The target was a putative methylated-DNA--[protein]-cysteine S-methyltransferase from Corynebacterium: MSEPAEPSEVAQRVLYIAGLIPPGNVSTYGEVGKAADATARQVGSIMRLWGSRISWWRVIKADGSSHDFDRAKSHWEDEGIQLRGMKVRMDLCGLDHRDLRDIVKHMPPAAAESVNLAAGCKLGGYERHRSTDLG

The starting design was a 67-residue minibinder: SRNRLLAVVNLPDGKKLVLEFDVPASDSELERKYREAEEALREKGVEEERIRDIMKAIRTWAKGLRQ

Modelled complex:
């Protein structure tokens, strides 16, 4: 009896990082990719296959647009994400790959488990390292 | 360890402010943290209209986590 395959290791990293983007913030396919050691193209493919399991509207194109504006717009409005025309105000709420890595590093284990459960992923052995430097 | 709400705010000077809230927390503790977050944003030069939008997102997320 076949079951839907679990996401690959690359897909798990992408979905984990994307799922931890806080409400009210967004990031881009490229920046998620940098944080996950994946290309922007891989991130796009993974989000098309698996993104519906997580907060997919928080991963957008570099110019601030979404592949599905109509569906994303209501999510953005619910989260107080500001727009200019049909594009997100990236200057106000955009996160780069360093922001994403810091969020992953400091996310409480219960929040991380919640994201993994939603995405259908399991975290393997995970070791913490040194302090954070945001500046 | 408890669930925490994280919010990241891009400040006018290009730096970022990270706000952390324990969830679940008492209603009074949450309101105190919301007021502290608003004051911190104001002190960092964030305009009032934007503070309202940010706090809307934070409150919405916190409600979802408490359910």
């Amino acid at each position: 009896m076949s079951e839907p395959a679990e996401p690959s290791e690359v897909a798990q990293r992408v979905l984990y990082i994307a799922g931890l983007i806080p409400p009210g913030n967004v990031s881009t396919y490229g920046e998620v990719g940098k944080a996950a050691d994946a290309t922007a193209r891989q991130v796009g493919s993974i989000m098309r296959l698996w993104g519906s399991r997580i907060s997919w509207w928080r991963v957008i194109k570099a110019d601030g647009s979404s592949h599905d504006f109509d569906r994303a717009k209501s999510h953005w409005e619910d989260e107080g994400i500001q727009l200019r025309g049909m594009k997100v105000r990236m200057d106000l709420c955009g996160l780069d790959h360093r922001d994403l890595r810091d969020i992953v590093k400091h996310m409480p284990p219960a929040a991380a488990e919640s994201v993994n459960l939603a995405a259908g992923c399991k975290l393997g052995g995970y070791e913490r390292h040194r302090s954070t430097d945001l500046g | 360890s408890r669930n925490r709400l994280l919010a990241v705010v891009n400040l006018p000077d290009g730096k970022k402010l990270v706000l952390e809230f324990d969830v679940p927390a008492s209603d009074s503790e949450l309101e105190r943290k919301y007021r502290e977050a608003e004051e911190a944003l104001r002190e960092k030069g964030v305009e009032e209209e934007r503070i309202r939008d940010i706090m809307k997102a934070i409150r919405t997320w916190a409600k979802g986590l408490r359910q």

The site on the target combined loop residues (P22 to N25, G80 to Q82, G94, L95, M107 and P108) with helical ones, including R58, E77 to E79, D91 to C93, D99, D102, I103 and H106. It offered a mix of acidic, polar and nonpolar surface.

All structures and binding effects here were computed, not measured, and may be mistaken. Each candidate was made from the best design so far, called the parent, and compared with it.

## Candidate 1: K16F+R50M+A57T

Carrying K16F+R50M+A57T, the binder was probably weaker than its parent, the starting design. The mutations replaced positive charges on strand 2 and helix 2 with nonpolar groups and put a branched side chain at helix position 57. Neither design could be placed reliably on the target, so no contacts explained the loss.

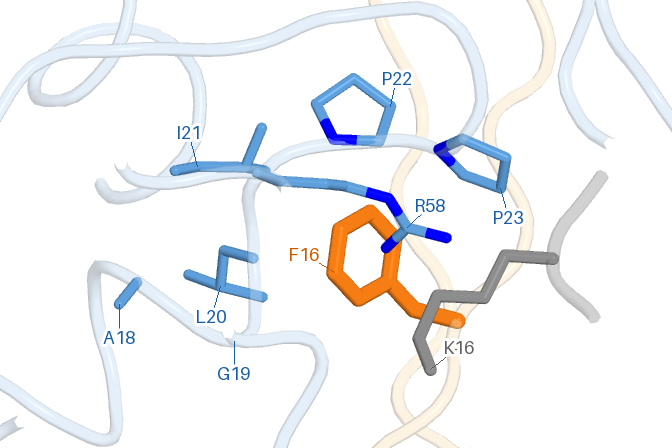
K16F near target L20, P22, P23 and R58, with the parent laid onto the new pose, the old side chain gray, the new one orange and target residues blue. These views use one predicted model apiece and draw its polar contacts as dashes; the discussion ignores those that don't recur across predictions.

## Candidate 2: K16A+R50M

Set against the parent, the K16A+R50M variant was predicted to bind more weakly. It removed the same two charges, this time leaving only a methyl group at binder position 16. Its position on the target was again uncertain, which left the cause open.

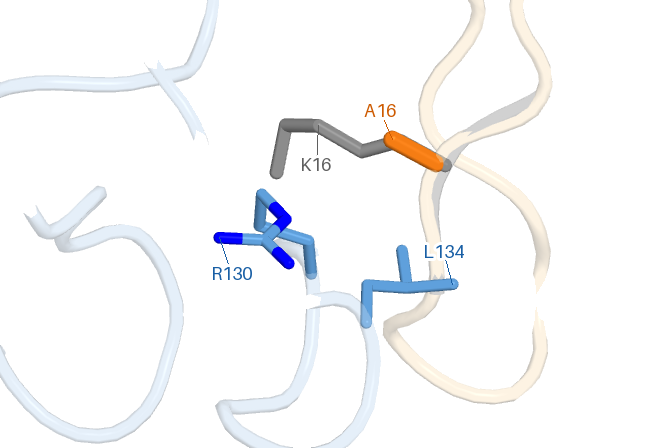
K16A near target R130 and L134, with the parent overlaid on the new pose.

## Candidate 3: N3D+R50S+T60G

Computationally, the binder carrying N3D+R50S+T60G bound less favorably than the parent. It gained an acid in the N-terminal loop and lost bulk at two places on helix 2. Serine and glycine tend to destabilize helices, a possible cause, but there was no dependable complex to inspect. The starting design remained the parent.

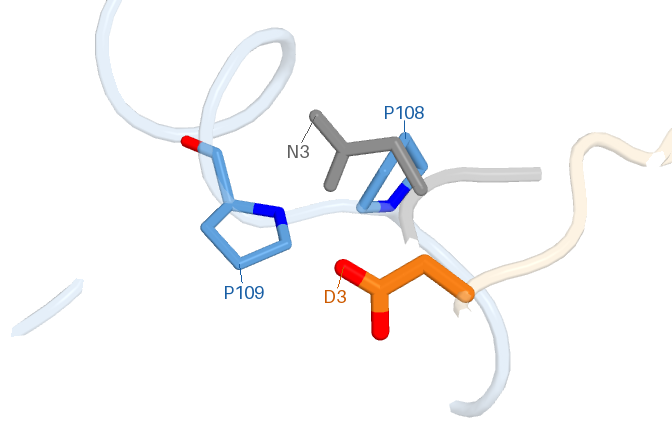
N3D near target P108 and P109, with the parent overlaid on the new pose.

## Candidate 4: R2F+A57G

With R2F+A57G, the binder was expected to bind more tightly, and it became the parent. A well-defined complex appeared, in which binder G57 on helix 2 formed a backbone-to-backbone hydrogen bond with target E79. Binder F2, in the N-terminal loop, only grazed target A110. Removing the alanine methyl plausibly let the helix approach closely enough for that bond, though neither mutation was tested alone.

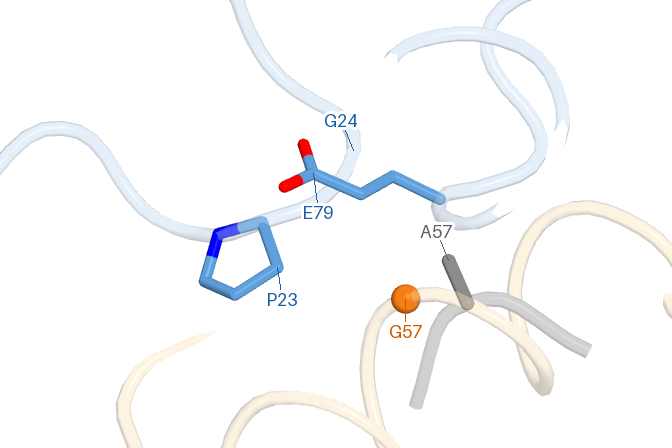
A57G with target P23, G24 and E79.

## Candidate 5: N10F+K56R

Carrying N10F+K56R, the design was probably a weaker binder than the parent. Binder N10 on strand 1 had hydrogen-bonded to the backbone of target D91, L92 and G94, while binder K56 on helix 2 had rested against target D78. The variant no longer docked convincingly. A phenyl ring cannot replace the hydrogen bonds of an amide, which made N10F the likelier cause.

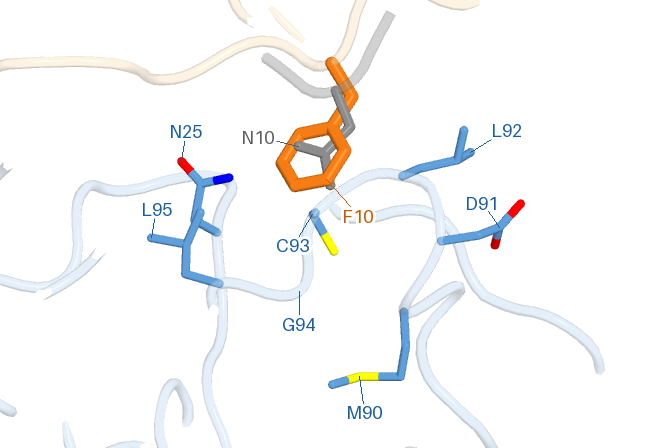
N10F with target N25 and M90 through L95.

## Candidate 6: D53S+L65M

The D53S+L65M variant and the parent were predicted to bind about equally, and the parent was kept. On helix 2, binder D53 had touched target G80 and hydrogen-bonded to target Q82. In a shifted pose, serine lay against both without that bond, suggesting it was dispensable. Binder position 65 made no lasting contact as either leucine or methionine.

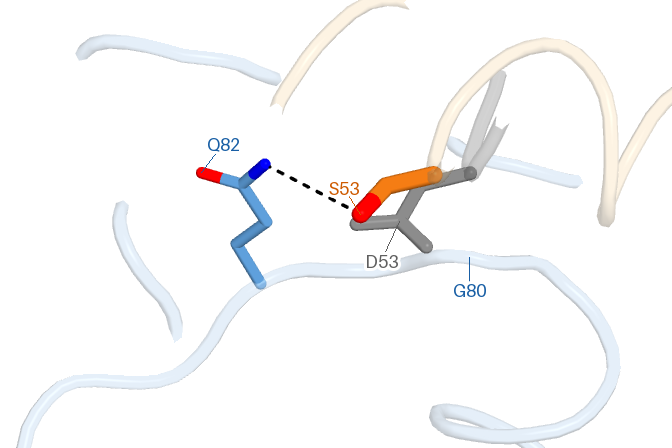
D53S with target G80 and Q82.

## Candidate 7: N10T+G64E

Computationally, the binder carrying N10T+G64E bound more favorably than the parent, and both mutations were carried forward. Binder T10 kept the packing and hydrogen bond to target L92 but gave up the bonds to target D91 and G94. Binder E64 on helix 2, like the glycine before it, had no persistent partner.

Elsewhere, binder K16 gained contact with target L95, and binder T60 with target P23. Threonine suits strands and glutamate suits helices better than glycine does, so a better-organized binder may have outweighed the lost bonds.

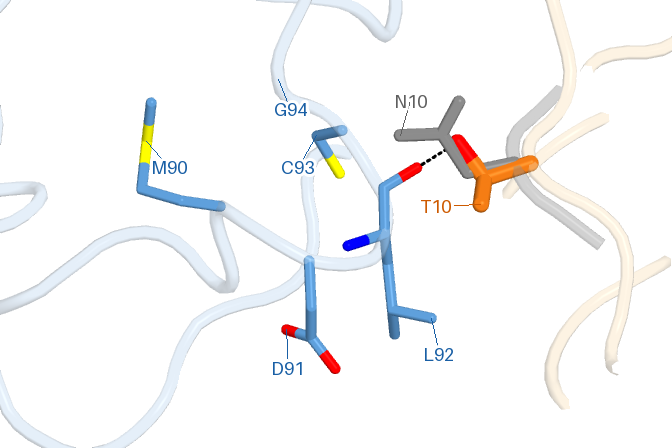
N10T with target M90 through G94.

## Candidate 8: V8N+W61M

With V8N+W61M, the binder was expected to bind far less tightly. In the parent, binder V8 on strand 1 had leaned on target L95 and made a backbone hydrogen bond to target N25. Binder W61 on helix 2 had covered target P22, P23 and M107. The variant had no reliable placement. A polar amide and the loss of the broad indole ring probably undermined these nonpolar contacts, although their shares could not be separated.

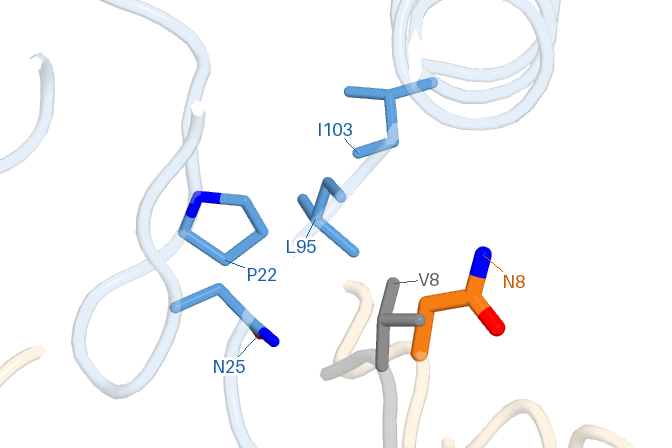
V8N near target P22, N25, L95 and I103, with the variant overlaid on the parent's pose.

## Candidate 9: V8I+K16R

Carrying V8I+K16R, the binder was probably weaker than the parent. Binder I8 kept the valine's contacts and also reached target I103. On strand 2, binder R16 retained the salt bridge to target D99 and bonded to the backbone of target G94, but lost the lysine's packing against target L95 and D99. That loss, or crowding by the extra carbon at position 8, may have cost more than the new contacts returned.

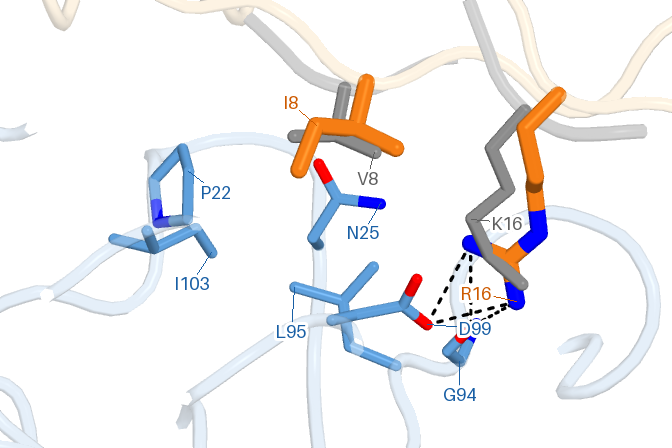
V8I+K16R with target N25, G94, L95, D99 and I103.

## Candidate 10: K16R+E20K

Against the parent, the K16R+E20K variant was predicted to bind much more weakly. Binder R16 again traded contact with target L95 for a bond to the target G94 backbone. Binder position 20, also on strand 2, only brushed target H106 before and after, and binder L6 gained contact with target M107. These changes did not explain so large a drop, though K16R had now appeared in two losses.

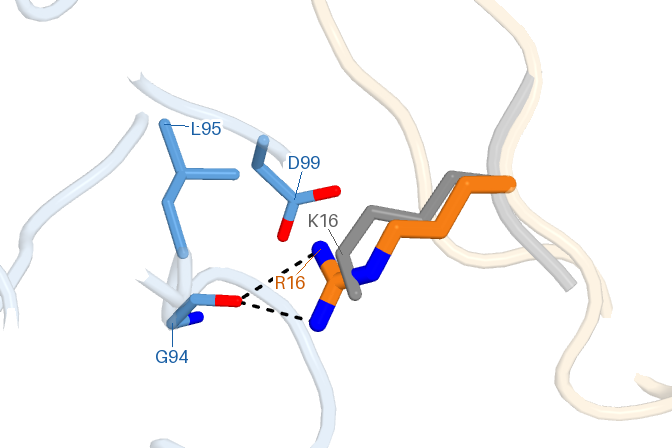
K16R with target G94, L95 and D99.

## Candidate 11: K56R+T60V

Computationally, the binder carrying K56R+T60V bound comparably to the parent, which stayed in place. Binder R56 kept the lysine's contacts with target E79 and G80, added target D78, and hydrogen-bonded to the backbone of target E77. One helical turn along, binder V60 still met target P23 and also touched target E79. The extra contacts brought no predicted gain, but the tolerance of K56R supported N10F as the problem in candidate 5.

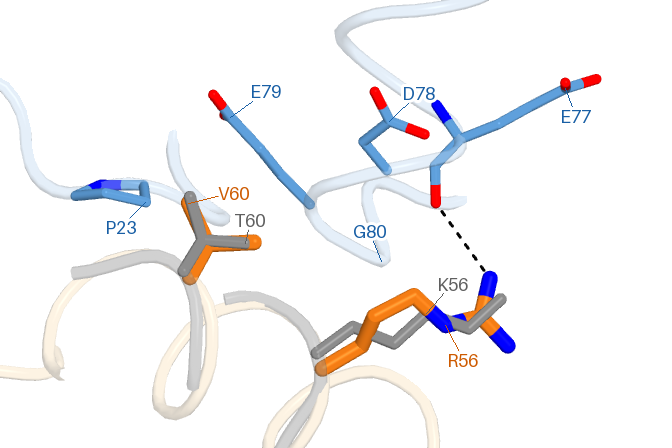
K56R+T60V with target P23 and E77 through G80.

## Candidate 12: V8L+K56I

With V8L+K56I, the binder was expected to bind much less tightly. Binder L8 kept the valine's contacts and extended to target D99 and I103, while binder L6 lost its hold on I103. Binder I56 touched target E79 and G80 as lysine had, and binder T60 gained a bond to the target D78 backbone. Leucine may have displaced its strand neighbor, and removing a positive charge beside the target's acidic stretch may also have hurt.

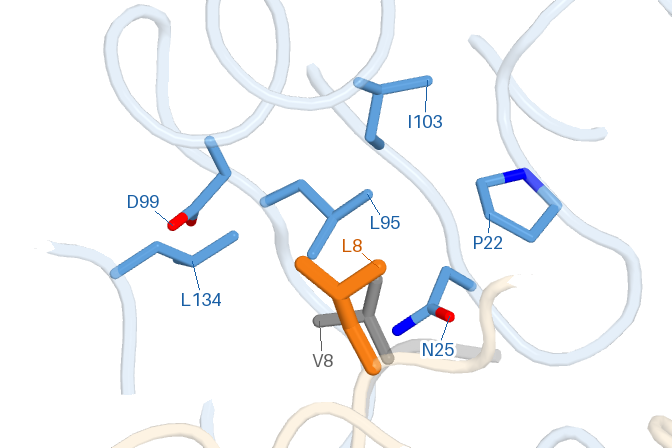
V8L with target P22, N25, L95, D99 and I103.

## Candidate 13: T10Y+L65F

Carrying T10Y+L65F, the design was probably a weaker binder than the parent. Binder Y10 spread across target D91 to G94, and its hydrogen bond moved from the backbone of L92 to that of G94. Binder F65 settled against target A111, which leucine had scarcely reached. Meanwhile binder K16 lost contact with target L95. Taken with N10F, this suggested that an aromatic ring was too bulky for position 10.

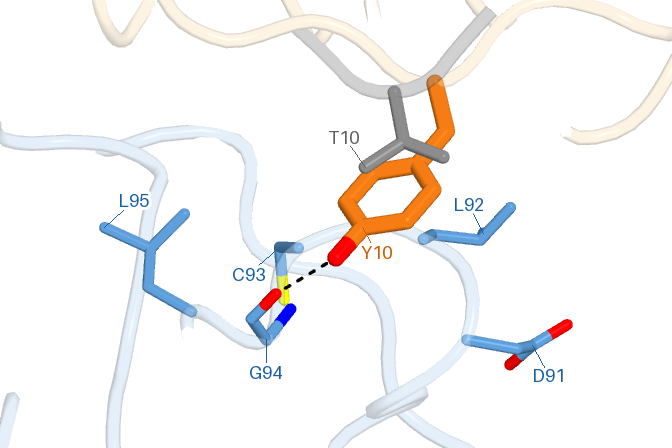
T10Y with target D91 through L95.

## Candidate 14: E20L+D53R

Compared with the parent, the E20L+D53R variant was predicted to bind tighter, and it became the new parent. Binder L20 packed against target H106, which glutamate had only skimmed. Binder R53 touched target G80 and Q82, as aspartate had. The pose shifted, and binder K56 and T60 gained hydrogen bonds to the backbone of target E77 and D78, respectively. Leucine plausibly suited the histidine ring, and exchanging two acids for a neutral and a basic residue may have suited this acid-rich site.

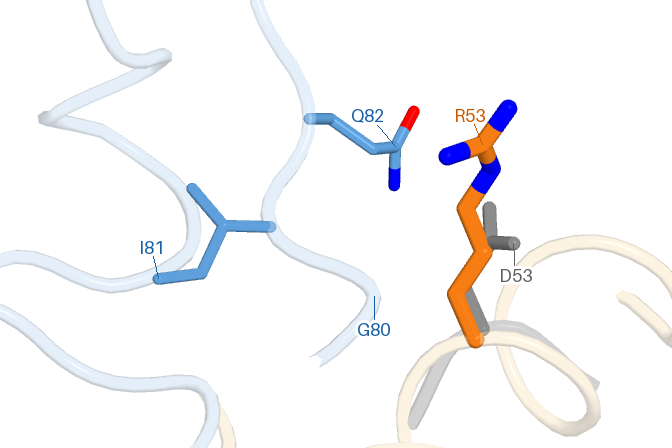
D53R near target G80, I81 and Q82, with the parent overlaid on the new pose.

## Candidate 15: K15S+V18M+S28E

Computationally, the binder carrying K15S+V18M+S28E bound more favorably than the parent, and all three mutations were kept. On strand 2, binder V18 had made no sustained contact, whereas the longer, flexible methionine reached target D102, I103 and H106. Binder positions 15 on strand 2 and 28 on helix 1 had no steady partner before or after. V18M was therefore the likeliest contributor, though it was not isolated.

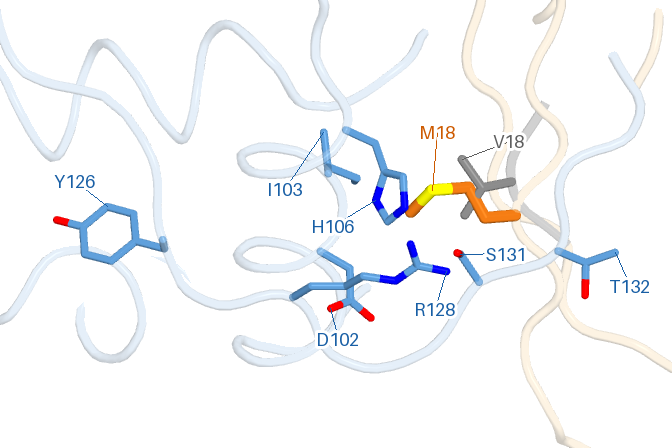
V18M with target residues including D102, I103 and H106.

## Candidate 16: F21N+R50Y

With F21N+R50Y, the binder was expected to bind far less tightly. On helix 2, binder Y50 preserved the arginine's packing on target L92 and the bond to its backbone, but lost the positive charge and the hydrogen bond to target Q82. Binder position 21 on strand 2 had no stable target contact in either form. If its phenylalanine supported the binder's core, asparagine could have loosened the fold, so either mutation might have been responsible.

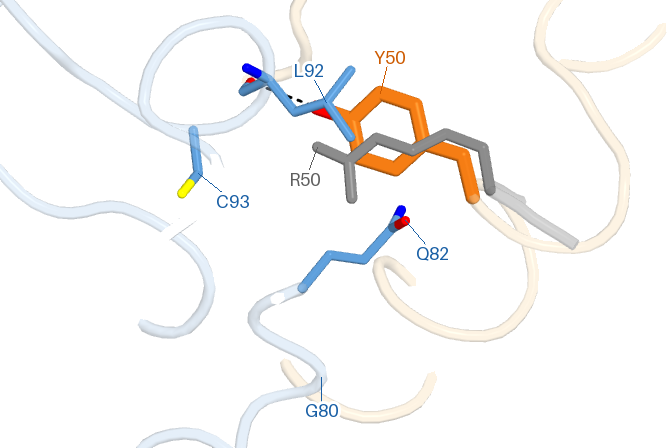
R50Y with target G80, Q82, L92 and C93.

## The final design and what the predictions favored

The best design was candidate 15, predicted to bind far better than the start. It carried R2F+N10T+K15S+V18M+E20L+S28E+D53R+A57G+G64E and had a confidently modelled interface.

Its sequence was: SFNRLLAVVTLPDGSKLMLLFDVPASDEELERKYREAEEALREKGVEEERIRRIMKGIRTWAKELRQ

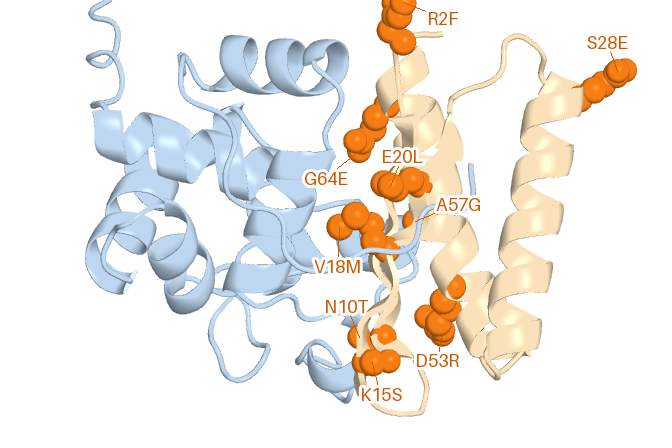
The final complex, with the target pale blue, the binder pale orange and side chains that differ from the start as orange spheres.

The predictions favored a binder that laid nonpolar strand residues over target L95, I103, H106 and M107. Binder L6, V8, M18 and L20 did this, with a compact valine at 8, whose backbone bonded to target N25, and longer side chains at 18 and 20. Beside them, the small polar binder T10 bonded to the target L92 backbone, and binder K16 paired with target D99.

On helix 2, they favored glycine at 57 against the backbone of target E79, and tryptophan at 61 over target P22, P23 and M107. The binder's basic R50, R53 and K56 lined the target's E77 to Q82 stretch, and binder T60 bonded to the target D78 backbone. Binder E64 ended up in a salt bridge with target R58, although close to the like charge of target E79.

The predictions disfavored designs with a larger or polar residue at binder position 8, an aromatic at 10, arginine at 16, lysine at 20 or isoleucine at 56, and those replacing binder F21, R50 or W61. Every mutation came with others, so these preferences remained inferences. Added contacts alone were a poor guide, as several bulkier variants touched more of the target yet were predicted to bind more weakly.